Target, a RidA family protein from Actinomycetota: MTERPYSLFRKIDNFVVTSGALGLDPDQYGAKLVEGGVLEQLSAALRNAEGILMEAGLTRKNVFKANMYLTSLDELTSCNELWLKFFEDPRPVRTTVAVLELPRKALVEIELWAHINTPG

Starting nanobody, numbered sequentially along its chain: EVQLVESGGGLVQTGDSLRLSCAASGSTGSINFAAWFRQAPGKQRELVARVFVGYPTKYADFAKVRFTISRDTAKQTVYLQMSSLRPEDTAVYYCAVIIGLDGYWGQGTQVTVSS

Modelled complex:
Amino acid sequence: MTERPYSLFRKIDNFVVTSGALGLDPDQYGAKLVEGGVLEQLSAALRNAEGILMEAGLTRKNVFKANMYLTSLDELTSCNELWLKFFEDPRPVRTTVAVLELPRKALVEIELWAHINTPG
Amino acid sequence: EVQLVESGGGLVQTGDSLRLSCAASGSTGSINFAAWFRQAPGKQRELVARVFVGYPTKYADFAKVRFTISRDTAKQTVYLQMSSLRPEDTAVYYCAVIIGLDGYWGQGTQVTVSS
Repeated sequence: MTERPYSLFRKIDNFVVTSGALGLDPDQYGAKLVEGGVLEQLSAALRNAEGILMEAGLTRKNVFKANMYLTSLDELTSCNELWLKFFEDPRPVRTTVAVLELPRKALVEIELWAHINTPG
Repeated sequence: EVQLVESGGGLVQTGDSLRLSCAASGSTGSINFAAWFRQAPGKQRELVARVFVGYPTKYADFAKVRFTISRDTAKQTVYLQMSSLRPEDTAVYYCAVIIGLDGYWGQGTQVTVSS
């Protein structure tokens, strides 16, 4: 068993906040990042983040705030195209920043905030 | 189109066992997340158990000893084996899965445990 220094999510009152999700490959037991670049990692990170939400009984439709951490903004336009396919209206508000480094040398990390009664 | 169909519910007596099934038809992707939830009348839906590839299997406290979640990837089916059932286990049980990038919820199956 692997001990983690943090929860996958916390539910306080009607809010759910996810742990940061990386583009880890579920087929390799989450041991490695998926192959490819930031778009492949973003796709996997969003899938992993939704798994965390579904464990809490929610879906992407409950998300009202997202933080997207990138190691470079060079491909932000392409990331936005993928983002628009994942989140339909009303979309969460989003903060996007470039950071020096992410765990596992990941290219992207996603943090989601959701509310139990948020209409999709 | 992916459809989830839960089955295996019904009316049983205290102490009985049941096996719930959740079959995902119309899908060819891997099931990366699978969970069972339950909702009793007047209560919020609550997690029973989940399998999340890359993470340890998780059970609610009431389920840790008595219930077992499993997957049969070849059949695209998720199971919940329930043992030593009690009246407080009476609820509608819902299956949830993620296949590819999309999450799906089943329609629910009723489990009623009589005294």

All structures and changes in binding described here are predictions, not measurements.

## Position 100

Q: What does p.Gly100Glu do in the binder's CDR3 loop?

A: The variant ranks worse, so the starting design remains the running best. Gly100 only grazes target Arg47. Glutamate might seem a natural partner for arginine, but the variant cannot be placed reliably on the target, leaving the loss unexplained.

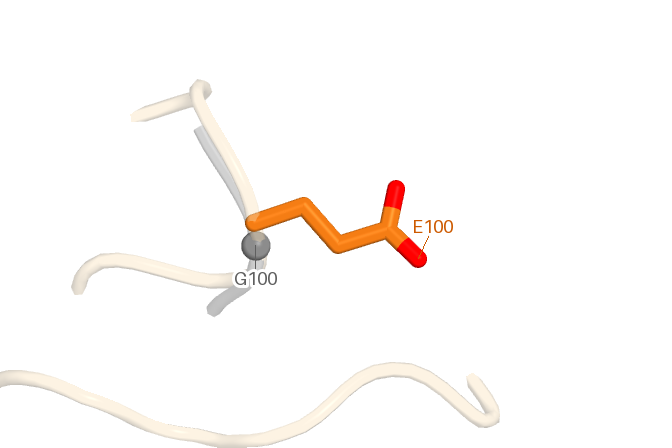
Close-up of p.Gly100Glu, with the old residue gray and the new one orange; target residues, otherwise blue, are too distant to be drawn. In every panel, a dashed line is a polar contact in that particular model; some don't hold up in repeat predictions, and the text doesn't count them.

## Position 32

Q: How does p.Asn32Gly, in CDR1, fare?

A: Predicted binding is reduced, and the mutation is dropped. Asn32 rests against target Pro26, whereas the glycine variant yields no dependable model. Removing the side chain probably costs that contact and may loosen the loop.

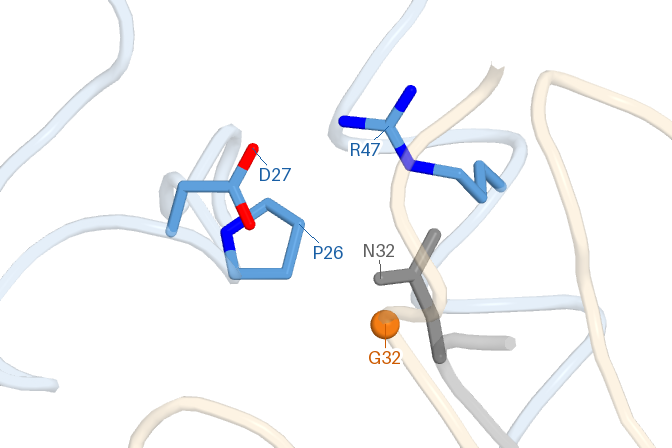
The p.Asn32Gly site with target Pro26, Asp27 and Arg47.

## Position 55

Q: What follows from p.Tyr55Ile in CDR2?

A: It underperforms in silico, so Tyr55 stays. The tyrosine lies against target Arg4 and Leu8. The variant's placement is uncertain, but a shorter, branched side chain may be unable to span both as a flat ring does.

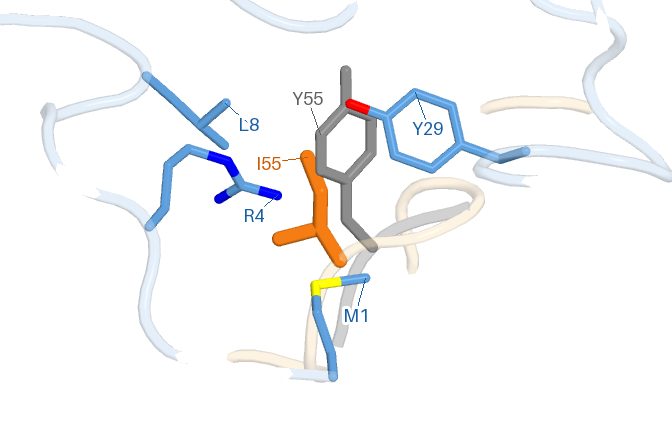
The p.Tyr55Ile site with target Met1, Arg4, Leu8 and Tyr29.

## Position 53

Q: And p.Val53Leu, in the same loop?

A: It ranks better and becomes the running best. Both valine and leucine contact target Pro26. Since the partner is the same, a plausible reason is that leucine's longer reach fits the nonpolar proline ring more snugly.

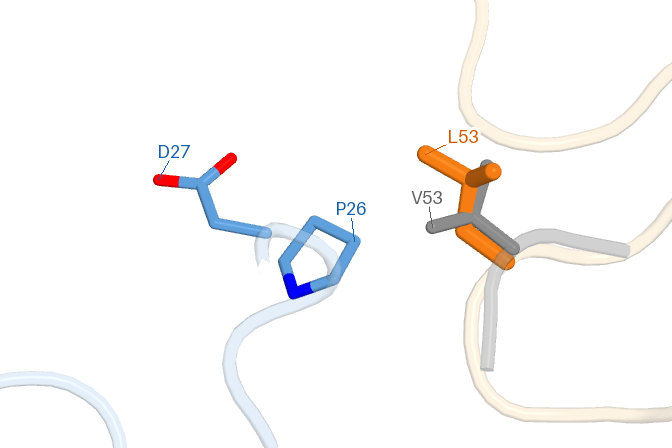
The p.Val53Leu site with target Pro26 and Asp27.

## Position 97

Q: What is the effect of p.Val97Thr at the base of CDR3?

A: The modelled interface deteriorates, and Val97 is retained. Valine only brushes target Met54, and the variant has no trustworthy placement. Threonine is similar in shape but polar, so its hydroxyl may disturb the support of the loop.

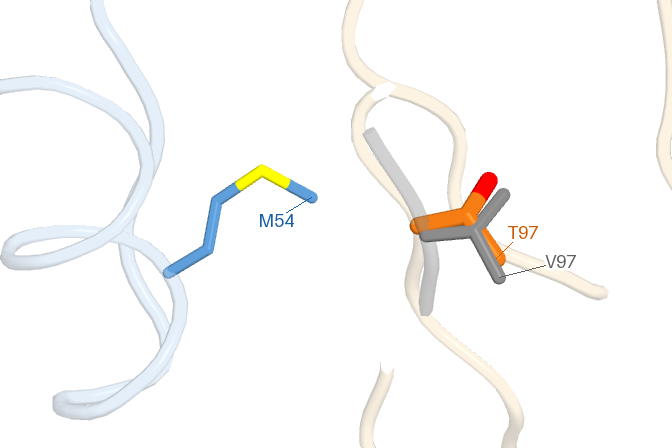
The p.Val97Thr site with target Met54.

## Position 33

Q: How does the design respond to p.Phe33Ile in CDR1?

A: It ranks far worse, and the mutation is discarded. Phe33 covers Gly51, Met54 and Glu55 on a target helix. Glycine leaves room on a helix surface for a flat ring, and isoleucine probably fills that space poorly, though no reliable model shows this.

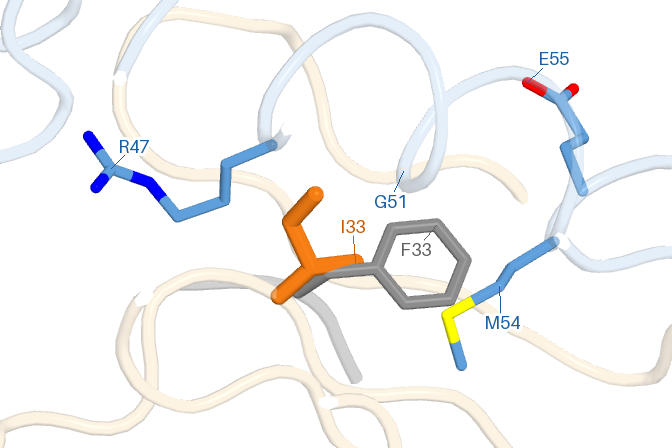
The p.Phe33Ile site with target Arg47, Gly51, Met54 and Glu55.

## Position 98

Q: What happens with p.Ile98Val in CDR3?

A: Predicted binding is essentially unchanged, and the running best keeps Ile98. Isoleucine meets target Arg47, Glu50 and Met54. The smaller valine retains Glu50 and Met54, while binder Phe52 gains a contact with target Leu8. The extra methyl group appears dispensable.

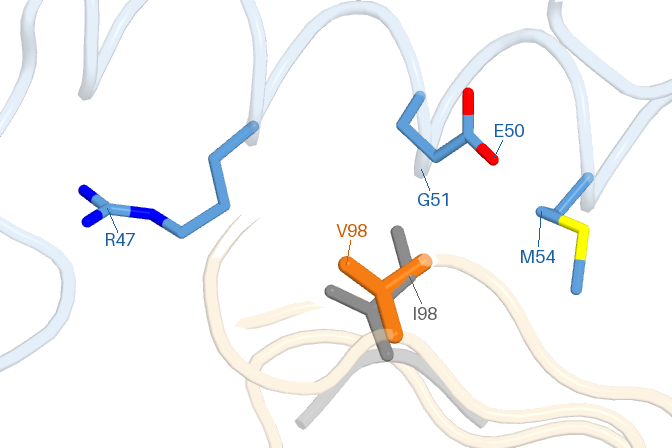
The p.Ile98Val site with target Arg47, Glu50, Gly51 and Met54.

## Position 52

Q: How does p.Phe52Leu, in CDR2, compare?

A: It ranks worse and is set aside. Phe52 sits against Asn48, Gly51 and Ile52 of the target helix, while the variant cannot be docked with confidence. Leucine is also hydrophobic, which suggests that the ring's size or flatness matters.

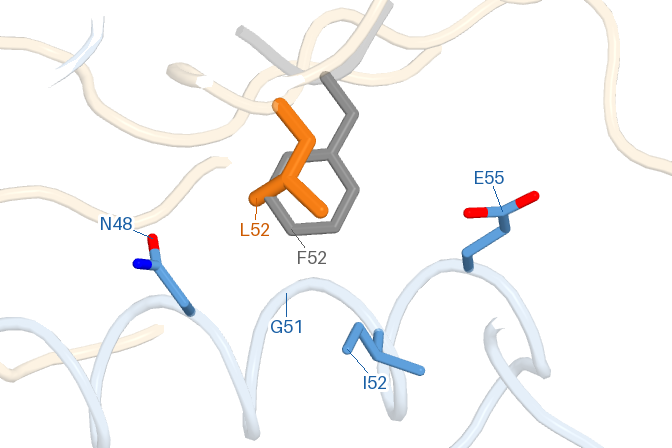
The p.Phe52Leu site with target Asn48, Gly51, Ile52 and Glu55.

## Positions 33, 50, 52 and 102

Q: What comes of combining p.Phe33Tyr, p.Arg50Lys, p.Phe52Tyr and p.Asp102Tyr across the three CDRs?

A: Predicted binding is greatly reduced, and none is kept. In the running best, both phenylalanines lie around target Gly51, binder Arg50 forms a salt bridge with target Glu55, and binder Asp102 forms one with target Arg60. No credible complex emerges for the variant. The added hydroxyls may crowd the helix, or the charge pairing may suffer, but no single mutation can be blamed.

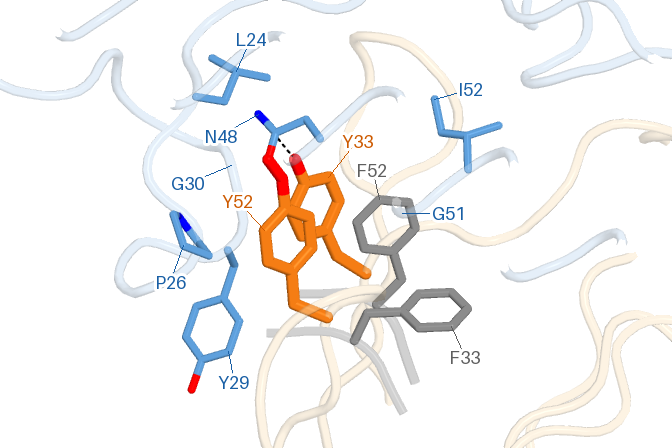
The p.Phe52Tyr and p.Phe33Tyr sites with target residues including Pro26, Asn48, Gly51 and Ile52.

## Position 50

Q: What does p.Arg50Tyr do in CDR2?

A: The modelled interface deteriorates sharply, so Arg50 stays. The arginine lies alongside target Glu55 and pairs with its charge. The variant's arrangement is uncertain, but neutral tyrosine cannot make that salt bridge, a likely cause of the loss.

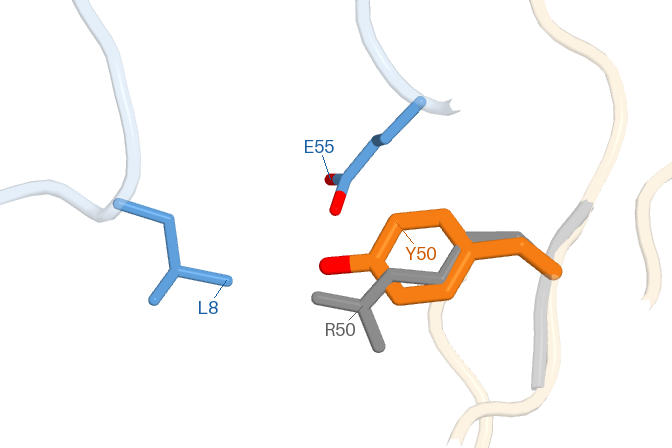
The p.Arg50Tyr variant laid onto the earlier design's pose, with target Leu8 and Glu55.

## Positions 56 and 104

Q: How do p.Pro56Val in CDR2 and p.Tyr104Met in CDR3 fare together?

A: The pair ranks far worse and is dropped. Binder Pro56 contacts target Met1, and binder Tyr104 skims target Met54. The variant has no dependable placement, and these modest contacts hardly explain so large a loss. Altered loop shape is possible, from either mutation.

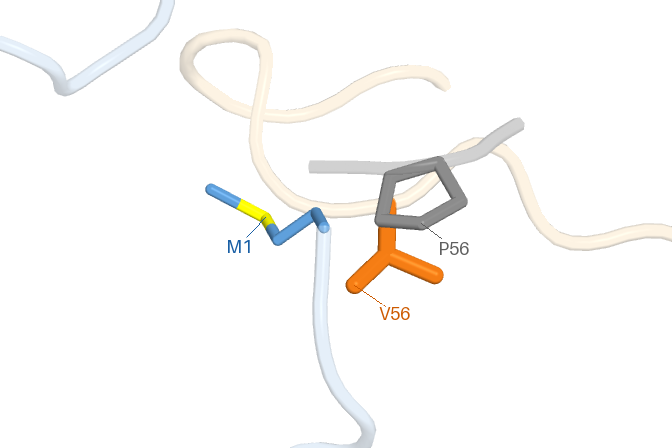
The p.Pro56Val site with target Met1.

## Position 58

Q: What is the result of p.Lys58His at the end of CDR2?

A: It underperforms in silico by a wide margin, and Lys58 is retained. Like binder Arg50, this lysine forms a salt bridge with target Glu55. Histidine is shorter and mostly neutral, so it probably cannot substitute, although the variant's own contacts remain unresolved.

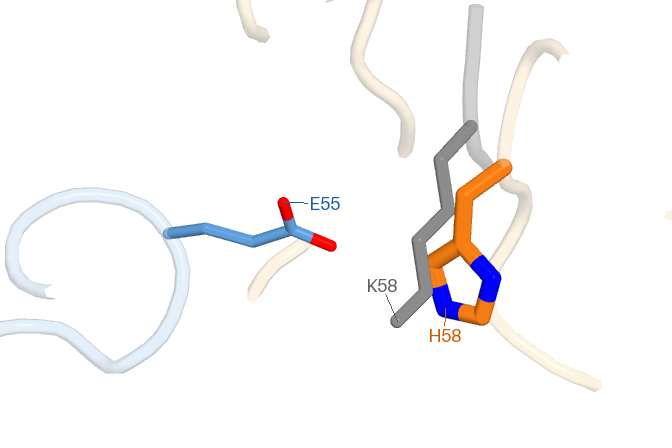
The p.Lys58His site with target Glu55.

## Position 103

Q: What about p.Gly103Ser in CDR3?

A: Predicted binding is improved, making this the running best. Glycine makes only glancing contact with target Glu50 and Met54. Serine hydrogen-bonds to Glu50 and rests against Met54, so a small polar side chain seems to make use of space beside the helix.

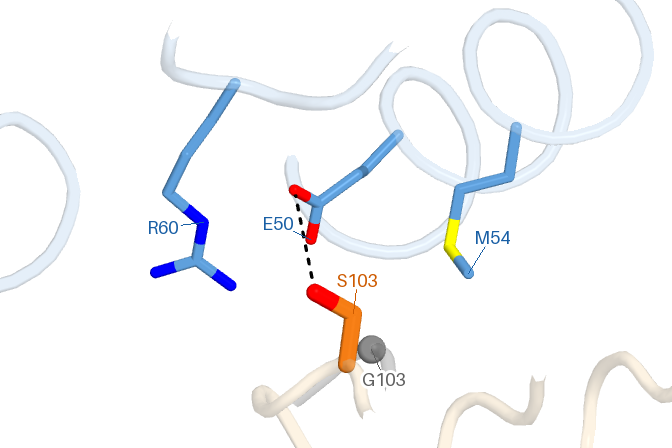
The p.Gly103Ser site with target Glu50, Met54 and Arg60.

## Position 104

Q: How does the neighbouring p.Tyr104Ser compare?

A: It outperforms the running best in silico and replaces it. Tyrosine and serine both make only marginal contact with target Met54, so the contacts do not explain the gain. A smaller residue may suit the loop's conformation.

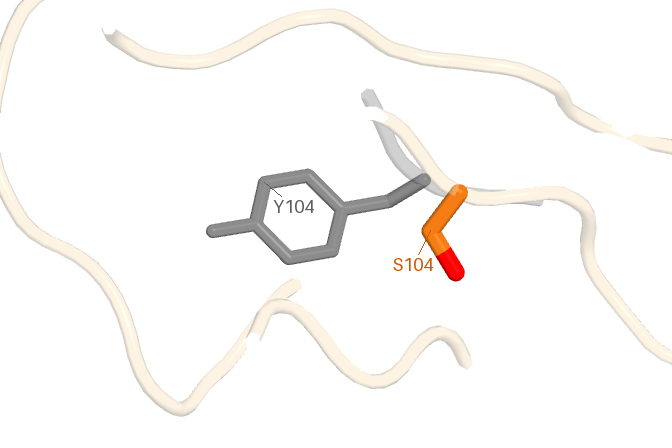
The p.Tyr104Ser site, with no target residue near enough to be drawn.

## Positions 32 and 98

Q: What happens when p.Asn32His in CDR1 accompanies p.Ile98Val in CDR3?

A: The modelled interface improves, and both are carried forward. By this stage Asn32 leans on target Arg47. His32 contacts target Pro26 and Arg47 and hydrogen-bonds to Arg47 and Asn48. Val98 again gives up target Arg47 while keeping Glu50 and Met54. Binder Leu101 and Ser103 gain packing against target Leu46 and Glu50, respectively.

Valine alone made little difference earlier, so histidine, whose ring can both pack and hydrogen-bond, is the likelier contributor. The surrounding sequence has changed since then, however.

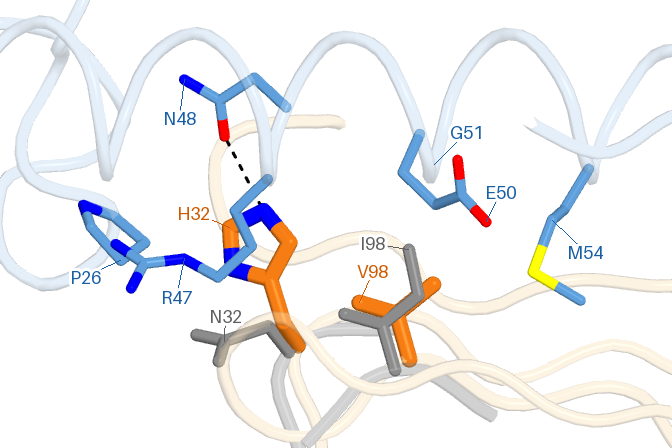
The p.Ile98Val and p.Asn32His sites with target residues including Pro26, Arg47, Asn48, Glu50 and Met54.

## Positions 31 and 100 to 102

Q: What follows from p.Ile31Met in CDR1 with p.Gly100Asp, p.Leu101Thr and p.Asp102Gly in CDR3?

A: The variant ranks better and becomes the running best. Met31 grazes target Pro26, whereas Ile31 had no lasting contact. Asp100 makes a backbone hydrogen bond with target Arg47, which glycine only brushed. Thr101 and Gly102 disengage, giving up Leu101's contacts with target Leu46, Arg47 and Phe86, its backbone hydrogen bond to target Arg60, and Asp102's already faint contact with that arginine.

Elsewhere, binder Ser30 meets target Pro26 and hydrogen-bonds to Asp27, and binder His32 reaches target Ala44. Binder Phe37, Phe52 and Ser103 lose packing against target Gly57, Gly51 and Glu50, respectively. Closer engagement by CDR1 may outweigh these losses, but the credit cannot be assigned to one mutation.

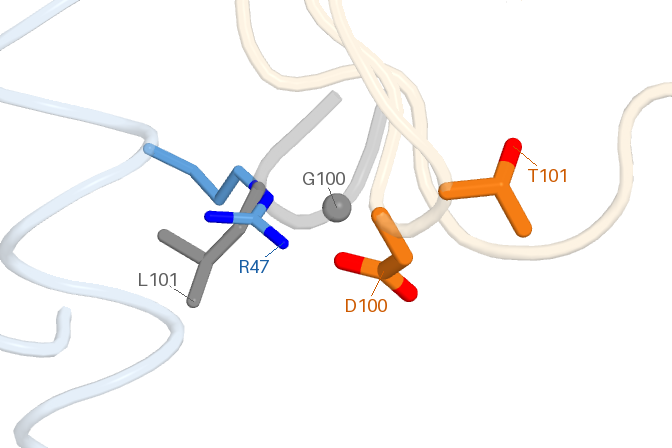
The p.Leu101Thr and p.Gly100Asp sites with target Arg47, the old binder laid onto the new pose.

## What the predictions favor

The overall best design ranks far better than the start. It carries p.Ile31Met, p.Asn32His, p.Val53Leu, p.Ile98Val, p.Gly100Asp, p.Leu101Thr, p.Asp102Gly, p.Gly103Ser and p.Tyr104Ser, and its interface is modelled with confidence.

Final sequence: EVQLVESGGGLVQTGDSLRLSCAASGSTGSMHFAAWFRQAPGKQRELVARVFLGYPTKYADFAKVRFTISRDTAKQTVYLQMSSLRPEDTAVYYCAVVIDTGSSWGQGTQVTVSS

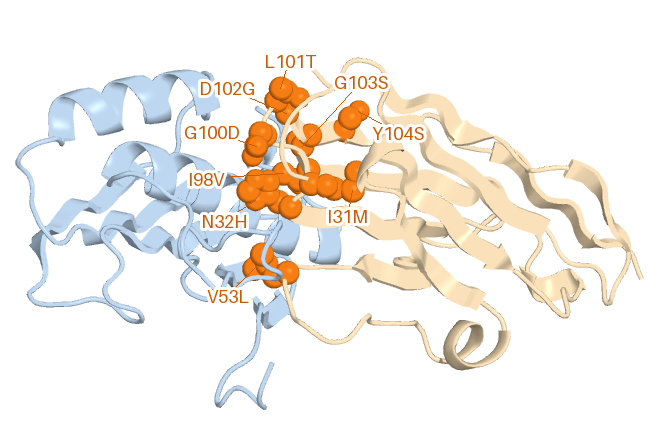
The whole final complex, target pale blue and binder pale orange, with side chains that differ from the start as orange spheres.

The predictions favor a binder that covers the target helix from Ala44 to Glu55. They call for aromatic rings at binder Phe33, over target Gly51 and Met54, and at binder Phe52, against target Leu8, Asn48 and Ile52. They also call for long, positively charged side chains at binder Arg50 and Lys58, both paired with target Glu55.

Along that helix, binder position 98 accepts valine or isoleucine, and binder Ser103 supplies a small hydrogen-bonding partner for target Glu50. Framework Phe37 and Trp105 add cover around the helix's end. Direct contact from binder positions 101 and 102 appears dispensable in the final design, and serine is preferred to tyrosine at 104.

Around target Pro26, the models favor hydrophobic leucine at binder position 53 and a polar ring at 32, where histidine also hydrogen-bonds to target Asn48. Binder Ser30 hydrogen-bonds to target Asp27, and the backbone of binder Gly54 to that of target Tyr29. The ring of binder Tyr55 covers target Met1, Arg4 and Leu8.

The predictions disfavor glycine at binder position 32 and threonine at 97. Glutamate at 100 also ranks worse, although the aspartate in the best design argues against a general ban on negative charge there. Above all, they advise against trading the rings at 33, 52 and 55 for branched aliphatic side chains, or removing either positive charge that faces target Glu55.